The target was a thermonuclease family protein from Actinomycetota, possibly a single domain of it.

Target sequence: MIEVTDGDTVVVRLESGGVERVRYIGVDTPESTPDQPAECFGHEAAAANRRLVAGRVVSLEPGAERRDDYGRLLAYVRRGGLMVNAELVRRGLARSLTIPPNDARAMLFERLESGAARAGTGLWALC

Starting nanobody, numbered sequentially along the chain: EVQLVESGGGVVQPGGSLRLSCVASRIIVSRHAMAWYRQTPGNQRDWLATIMRKGDTIYADSVKGRFTVSRDNAKNTVYLQMNSLRPEDTALYYCRDQRNGYWGQGTLVTVSS

Here is the predicted structure of the unmutated complex.
Amino acid sequence: MIEVTDGDTVVVRLESGGVERVRYIGVDTPESTPDQPAECFGHEAAAANRRLVAGRVVSLEPGAERRDDYGRLLAYVRRGGLMVNAELVRRGLARSLTIPPNDARAMLFERLESGAARAGTGLWALC
Amino acid sequence: EVQLVESGGGVVQPGGSLRLSCVASRIIVSRHAMAWYRQTPGNQRDWLATIMRKGDTIYADSVKGRFTVSRDNAKNTVYLQMNSLRPEDTALYYCRDQRNGYWGQGTLVTVSS
């Protein structure tokens, strides 16, 4: 793992040596890039993403549509048995965002989002 | 002291509509995530909908498409518009300040023919 860009985007070095920009499928974290005013919980989401993946080995499961219009790899990201995409939603650090055809886990993310909202977790209480 | 006061409950026939209001004092509803819950006797309160500071909304599957949460900042009031009401929507309805955990007293909605 190389660098966390914000809460739902990382830059990774592949075992093959290549470098990829990765956008997490199914989730949308608040913006935290320095070019713009941070959205509520944007820095918190970026910090949590960093804590989950920095210095770790992760696996990338590309979606049915492998890249977006910006050339980023669209993927589900796992650290061992933990899906990072899902964990961000569960903690109230991201909203569910489904963009067909990358919708295989849409129900999971929607249920996790509703659970976070029900419990008033993270952004659902503080934003 | 903080108070949340719900109103607008009543008896309505199936298929009918009601609009619930939650008037807040000593907090500003536009500065907090605000939510609606309901409760039937012997059960936990069920979450229904949340409206966030910026106006974004999220709904439980059981009410999505039928209920709409909104707010009027000038009146410091949160609303729940309930359409296509069903007997299973009969419950005591509460609003909640999600940031601070304050609850209202509740307003009763009865859907009965």
């Amino acid at each position: 793992m190389i660098e966390v860009t914000d809460g739902d985007t990382v830059v990774v070095r592949l075992e093959s040596g290549g470098v990829e920009r990765v956008r997490y499928i199914g989730v949308d974290t608040p913006e935290s890039t320095p070019d713009q005013p941070a959205e509520c919980f944007g820095h918190e989401a970026a910090a949590a993403n960093r804590r989950l993946v920095a210095g770790r080995v992760v696996s990338l499961e590309p979606g049915a549509e492998r890249r977006d219009d910006y050339g980023r790899l669209l993927a589900y990201v796992r650290r061992g048995g933990l899906m990072v995409n899902a964990e961000l939603v569960r903690r109230g650090l991201a909203r569910s965002l489904t963009i067909p055809p990358n919708d295989a886990r849409a129900m999971l993310f929607e249920r996790l989002e509703s659970g976070a909202a029900r419990a008033g977790t993270g952004l659902w209480a503080l934003c | 002291e903080v108070q949340l006061v719900e109103s607008g409950g009543g008896v309505v026939q199936p298929g009918g509509s009601l609009r619930l209001s939650c008037v807040a004092s000593r907090i500003i509803v536009s500065r907090h995530a605000m939510a609606w819950y309901r409760q039937t006797p012997g059960n936990q309160r069920d979450w229904l909908a949340t409206i966030m500071r910026k106006g974004d909304t999220i709904y439980a599957d059981s009410v999505k498409g039928r209920f709409t949460v909104s707010r009027d900042n000038a009146k410091n009031t949160v609303y729940l518009q309930m359409n296509s009401l069903r007997p299973e929507d009969t419950a005591l309805y509460y609003c909640r300040d999600q940031r601070n955990g304050y609850w209202g007293q509740g307003t009763l909605v009865t859907v009965s023919s």

All structures and effects on binding here came from computer predictions of the interface, and none was measured.

The first step was M52->I in the nanobody's CDR2, a change predicted to help binding greatly. The starting design could not be placed reliably on the target, whereas the variant settled with I52 against target W124 and C127. Isoleucine is stiffer than methionine, and its particular length and branching probably suited this nonpolar patch. The variant became the template.

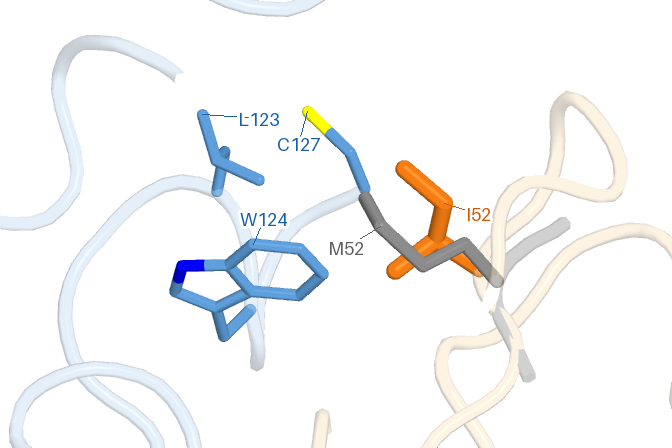
M52->I is shown near target L123, W124 and C127, with the old side chain gray, the new one orange and target residues blue. Only one of the repeated predictions is pictured each time, with dashes for its possible hydrogen bonds; the text counts only contacts that most of the models share.

Applied to this template, Q98->H in CDR3 was predicted to be highly detrimental to binding. Q98 had rested against target A125, and with histidine there the model found no dependable binding position. That contact alone did not explain the loss. The template kept Q98.

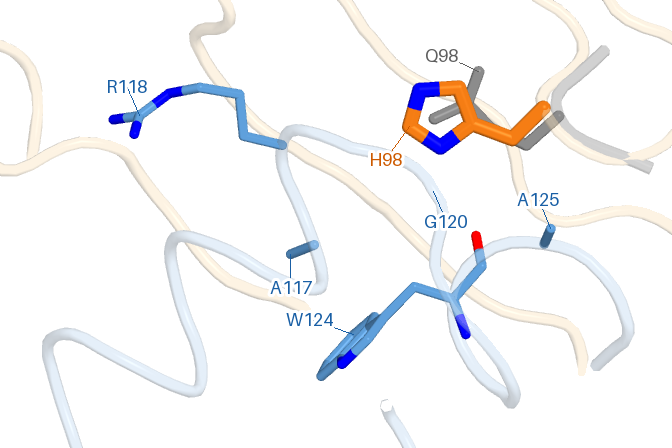
Q98->H is shown near target G120, W124 and A125.

The variant combining I28->A and A33->D in CDR1, I58->M in CDR2 and N100->R in CDR3 probably bound the target far worse. It had no well-defined placement and was dropped. Binder I28 and N100 had made no consistent contact, but A33 had lain against target A125, and I58 against target E113, A117 and W124. A charge beside A125 or a floppier side chain at 58 could have been costly, though the four effects could not be separated.

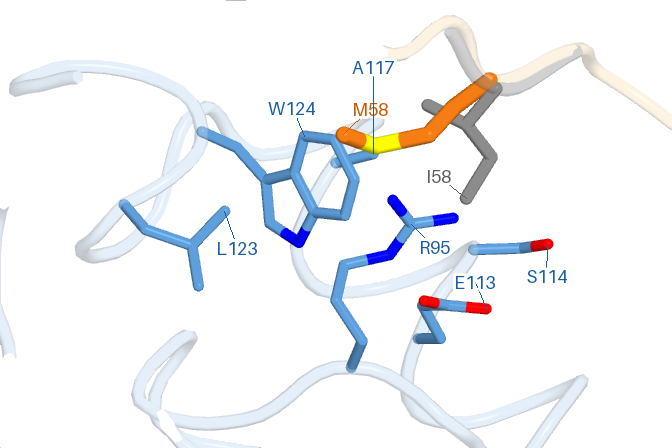
I58->M is overlaid on the template's pose, near target E113, A117 and W124.

When I52->Y, R53->T, I58->G and R99->Y were applied, predicted binding weakened sharply. The model no longer settled on a complex, and the template stayed. Both isoleucines had touched target W124, and glycine left no side chain at 58 to do so. Binder R53 had leaned on target C40 and hydrogen-bonded to the backbones of L126 and C127, while binder R99 had bonded to those of A125 and L126. With so much altered, no one substitution could be blamed.

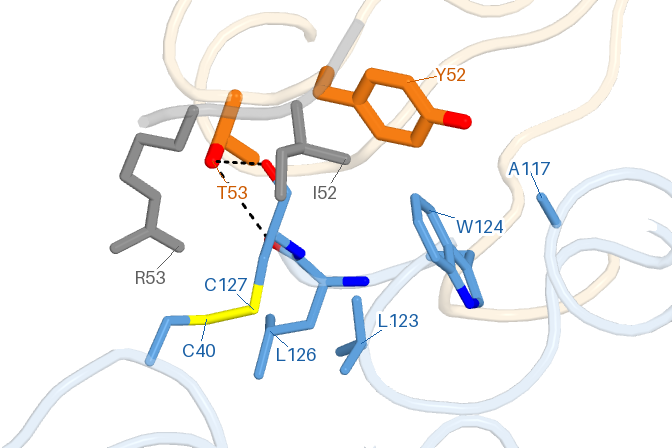
I52->Y and R53->T are shown near target C40, W124, L126 and C127.

With I52->V, recognition of the target was expected to deteriorate severely. The packing of I52 on target W124 and C127 gave way to an uncertain placement. Valine keeps isoleucine's branch next to the backbone but is one carbon shorter, which suggested that the extra reach mattered. I52 was retained.

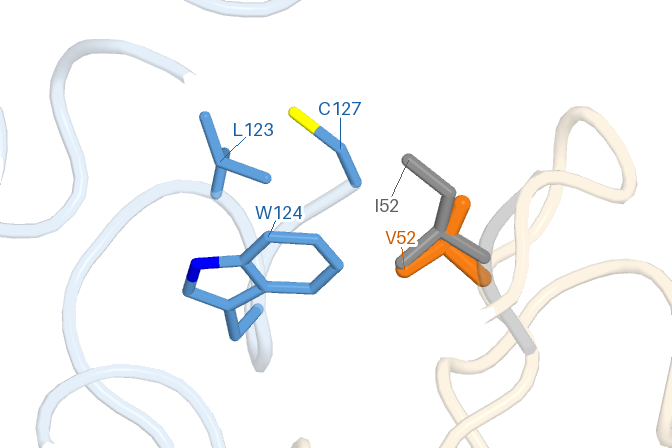
I52->V is shown near target L123, W124 and C127.

As for I52->P with I58->E, the binder ended up binding much worse in the prediction. No convincing complex formed, and neither substitution was kept. Both removed an isoleucine from target W124. Proline may also have distorted CDR2, and glutamate may have been repelled by target E113, which I58 had touched.

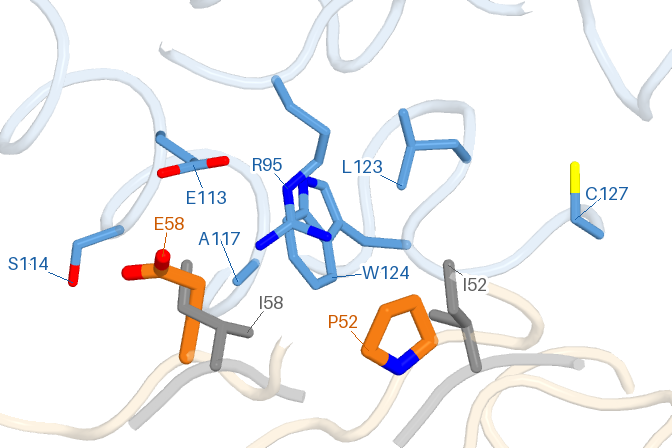
I52->P and I58->E are shown near target E113, A117, W124 and C127.

The I52->L change hurt predicted binding. L52 still lay against target W124 and C127, and binder R53 even gained packing on C127, so the contacts did not account for the decline. Leucine is the same size as isoleucine but branches one carbon farther out, and it may have fitted the surface less closely. The template kept I52.

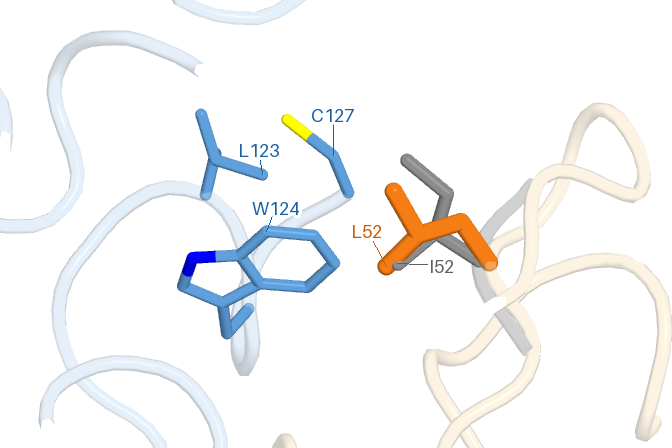
I52->L is shown near target L123, W124 and C127.

Together, A33->G, T50->L, R53->G and R99->N were predicted to be very damaging to binding. The variant lacked a reliable placement and was set aside. Glycine removed the methyl group that binder A33 had set against target A125, and leucine added bulk in CDR2 where T50 had only grazed target A117 and W124. The two arginines that had bonded to the backbone of target A125 to C127 were also replaced, leaving the cause unresolved.

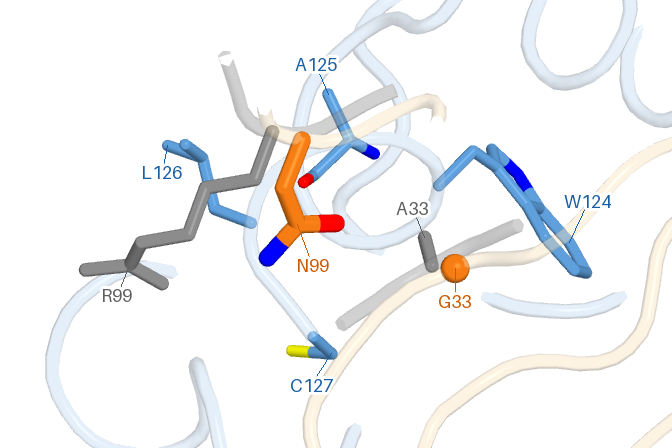
A33->G and R99->N are shown near target W124, A125, L126 and C127.

The variant with I58->W and Q98->I probably bound much worse. The model could not position it with confidence, so the template was unchanged. Tryptophan may have been too large for the space that I58 filled among target E113, A117 and W124. Isoleucine at 98 also removed a polar group next to target A125, and either substitution could have been responsible.

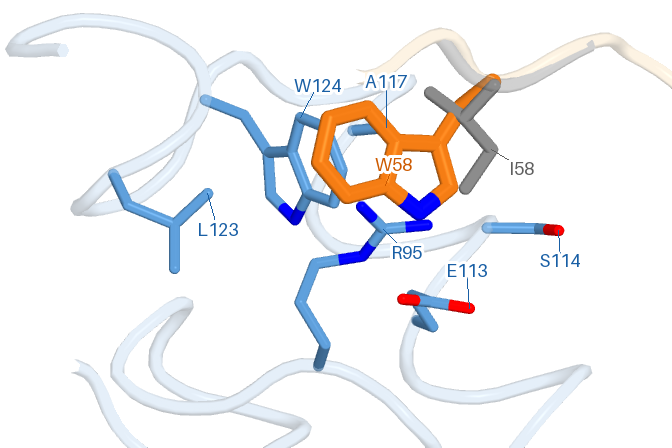
I58->W is overlaid on the template's pose, near target E113, A117 and W124.

When Q98->L was applied alone, the modelled interaction with the target weakened greatly. Q98 had packed on target A125, while the leucine variant had no clear binding position. A greasy side chain was apparently not enough here, perhaps because the site also presented polar backbone groups. The substitution was discarded.

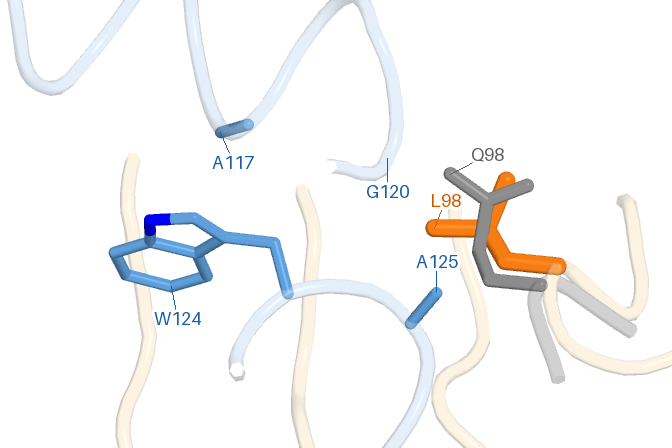
Q98->L is shown near target G120, W124 and A125.

With T50->L and I58->M, predicted recognition of the target deteriorated badly. The placement became uncertain, and the template was retained. Binder T50, lightly, and I58, more fully, had both touched target A117 and W124. The replacements were both hydrophobic, so shape may have mattered more than greasiness on this shared surface, although neither was tested alone.

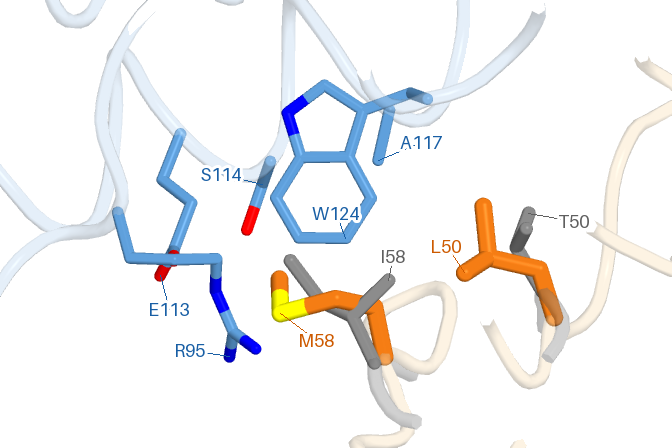
T50->L and I58->M are shown near target E113, A117 and W124.

As for R53->S with R99->G, the binder ended up with better predicted binding. S53 lost the arginine's contacts with target C40 and L126, but kept the backbone-to-backbone hydrogen bond with C127 and made another bond to that residue's backbone. G99 likewise gave up the bond to target L126 while keeping its backbone paired with A125. The main chain thus seemed to supply what mattered at both positions. Shedding a long, flexible side chain may have eased the fit, but the gain could not be assigned to either one. Both entered the template.

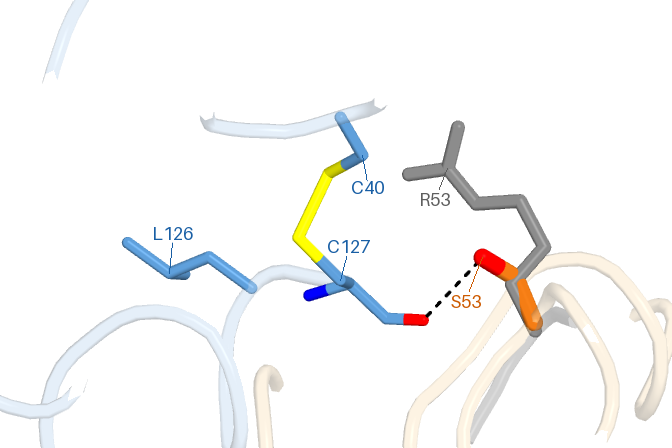
R53->S is shown near target C40, L126 and C127.

The combined I28->A, S53->R, I58->Y and Q98->V change hurt predicted binding severely. No trustworthy complex emerged, and none of the four was adopted. Binder I28 had no regular contact to lose, and arginine at 53 had already been accommodated beside target C127. The likelier suspects were the tyrosine ring replacing I58 against target E113, A117 and W124, and the short, nonpolar valine replacing Q98 against target A125.

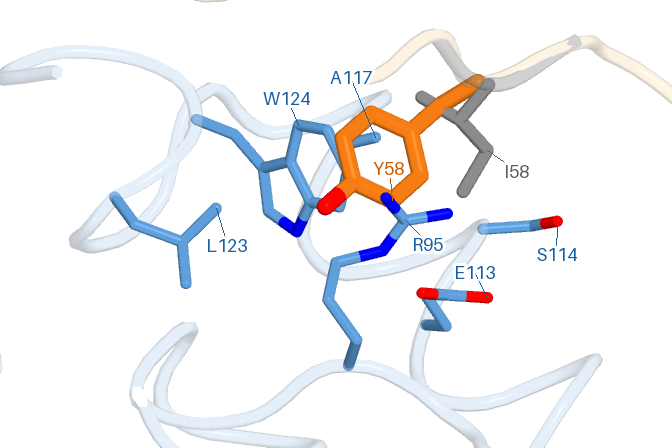
I58->Y is overlaid on the template's pose, near target E113, A117 and W124.

Applied to the template, V29->L in CDR1, S53->R and T57->A in CDR2, and Q98->H in CDR3 were predicted to be beneficial for binding. H98 kept the packing on target A125, extended it to G120 and hydrogen-bonded to the backbone of W124. Binder A33 gained packing on W124 and a backbone pairing with A125, and framework Y37 bonded to the backbone of target R118. Position 29 remained without steady contact, R53 kept only the backbone pairing with target C127, and A57 lost the bond that the backbone of T57 had made to target R95.

All four were carried into the template, and none could be credited alone. Histidine at 98 had fared very poorly in the second step, in a binder that differed only in having V29, T57 and R99. Its effect therefore appeared to depend on the rest of the sequence, perhaps on the freedom that glycine gave the adjacent position 99.

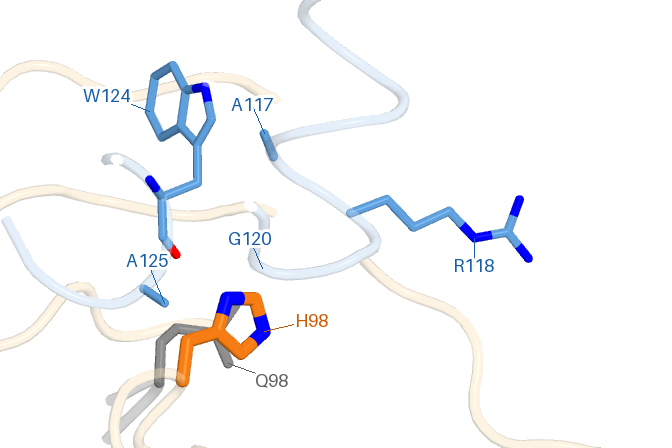
Q98->H is shown near target G120, W124 and A125.

The variant carrying R31->F, T50->Q, I52->W and G99->M probably bound far worse. It could not be seated reliably and was rejected. Binder R31 had only brushed target L126 and C127, but T50 by now packed on target A117 and W124 and hydrogen-bonded to the A117 backbone. Larger side chains there, at I52 against W124 and C127, or at G99 beside A125 could each have crowded the interface.

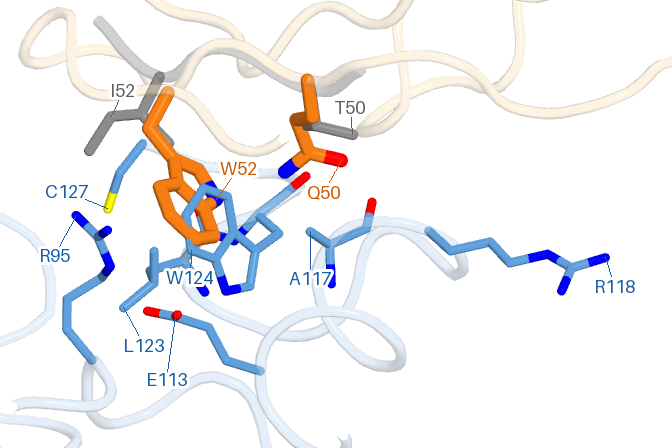
T50->Q and I52->W are overlaid on the template's pose, near target A117, W124 and C127.

When T50->D was applied, the predicted interaction weakened drastically. The well-defined complex was lost, and the template kept T50. Threonine offered a methyl group for packing on target A117 and W124 and a hydroxyl that could donate a hydrogen bond to the A117 backbone. Charged aspartate offers neither and would probably have been costly to bury there.

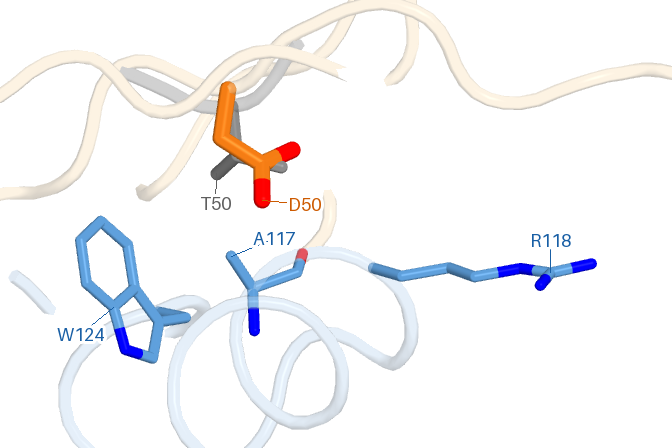
T50->D is overlaid on the template's pose, near target A117, R118 and W124.

The best design overall came from the fourteenth step. It differed from the start by V29->L, M52->I, T57->A, Q98->H and R99->G, and it had a confidently modelled interface and far better predicted binding.

Final sequence: EVQLVESGGGVVQPGGSLRLSCVASRIILSRHAMAWYRQTPGNQRDWLATIIRKGDAIYADSVKGRFTVSRDNAKNTVYLQMNSLRPEDTALYYCRDHGNGYWGQGTLVTVSS

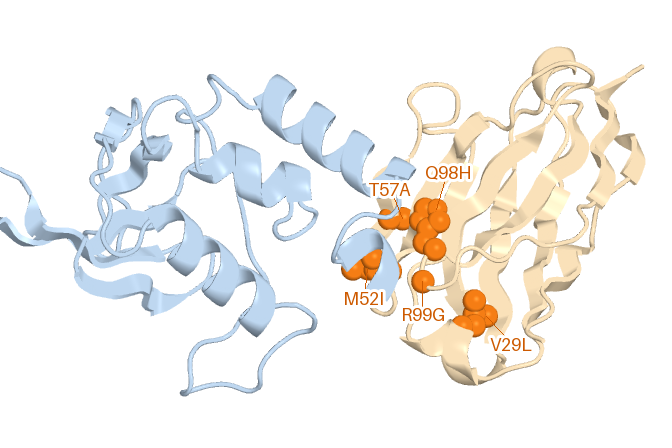
The whole final complex is shown with the target pale blue, the binder pale orange and side chains that differ from the start as orange spheres.

For this target, the predictions favored close packing around W124 and the helix bearing A117, together with hydrogen bonds to exposed backbone. The clearest preference was isoleucine at binder position 52, against target W124 and C127, where methionine, valine and leucine all did worse. Binder T50 supplied a small side chain able both to pack and to hydrogen-bond at target A117. Binder I58 covered target E113, S114, A117 and W124, and every variant replacing it fared poorly, though always alongside other substitutions.

Along the target's last residues, the predictions favored backbone pairing, with binder A33 and G99 on A125 and binder position 53 on C127, where both arginine and serine were accommodated. Histidine at binder position 98 added packing and a bond to the W124 backbone, but was favored only in the company of L29, A57 and G99. Around this core, framework Y37 and W47 met target R118, with W47 also on A117, and binder K54 and D56 formed salt bridges with target E39 and R95, respectively. None of those four binder positions was varied. The predictions argued against aspartate at 50, leucine at 98 and departures from isoleucine at 52, and more tentatively against bulky or charged replacements at 58 and other positions facing W124 and A125.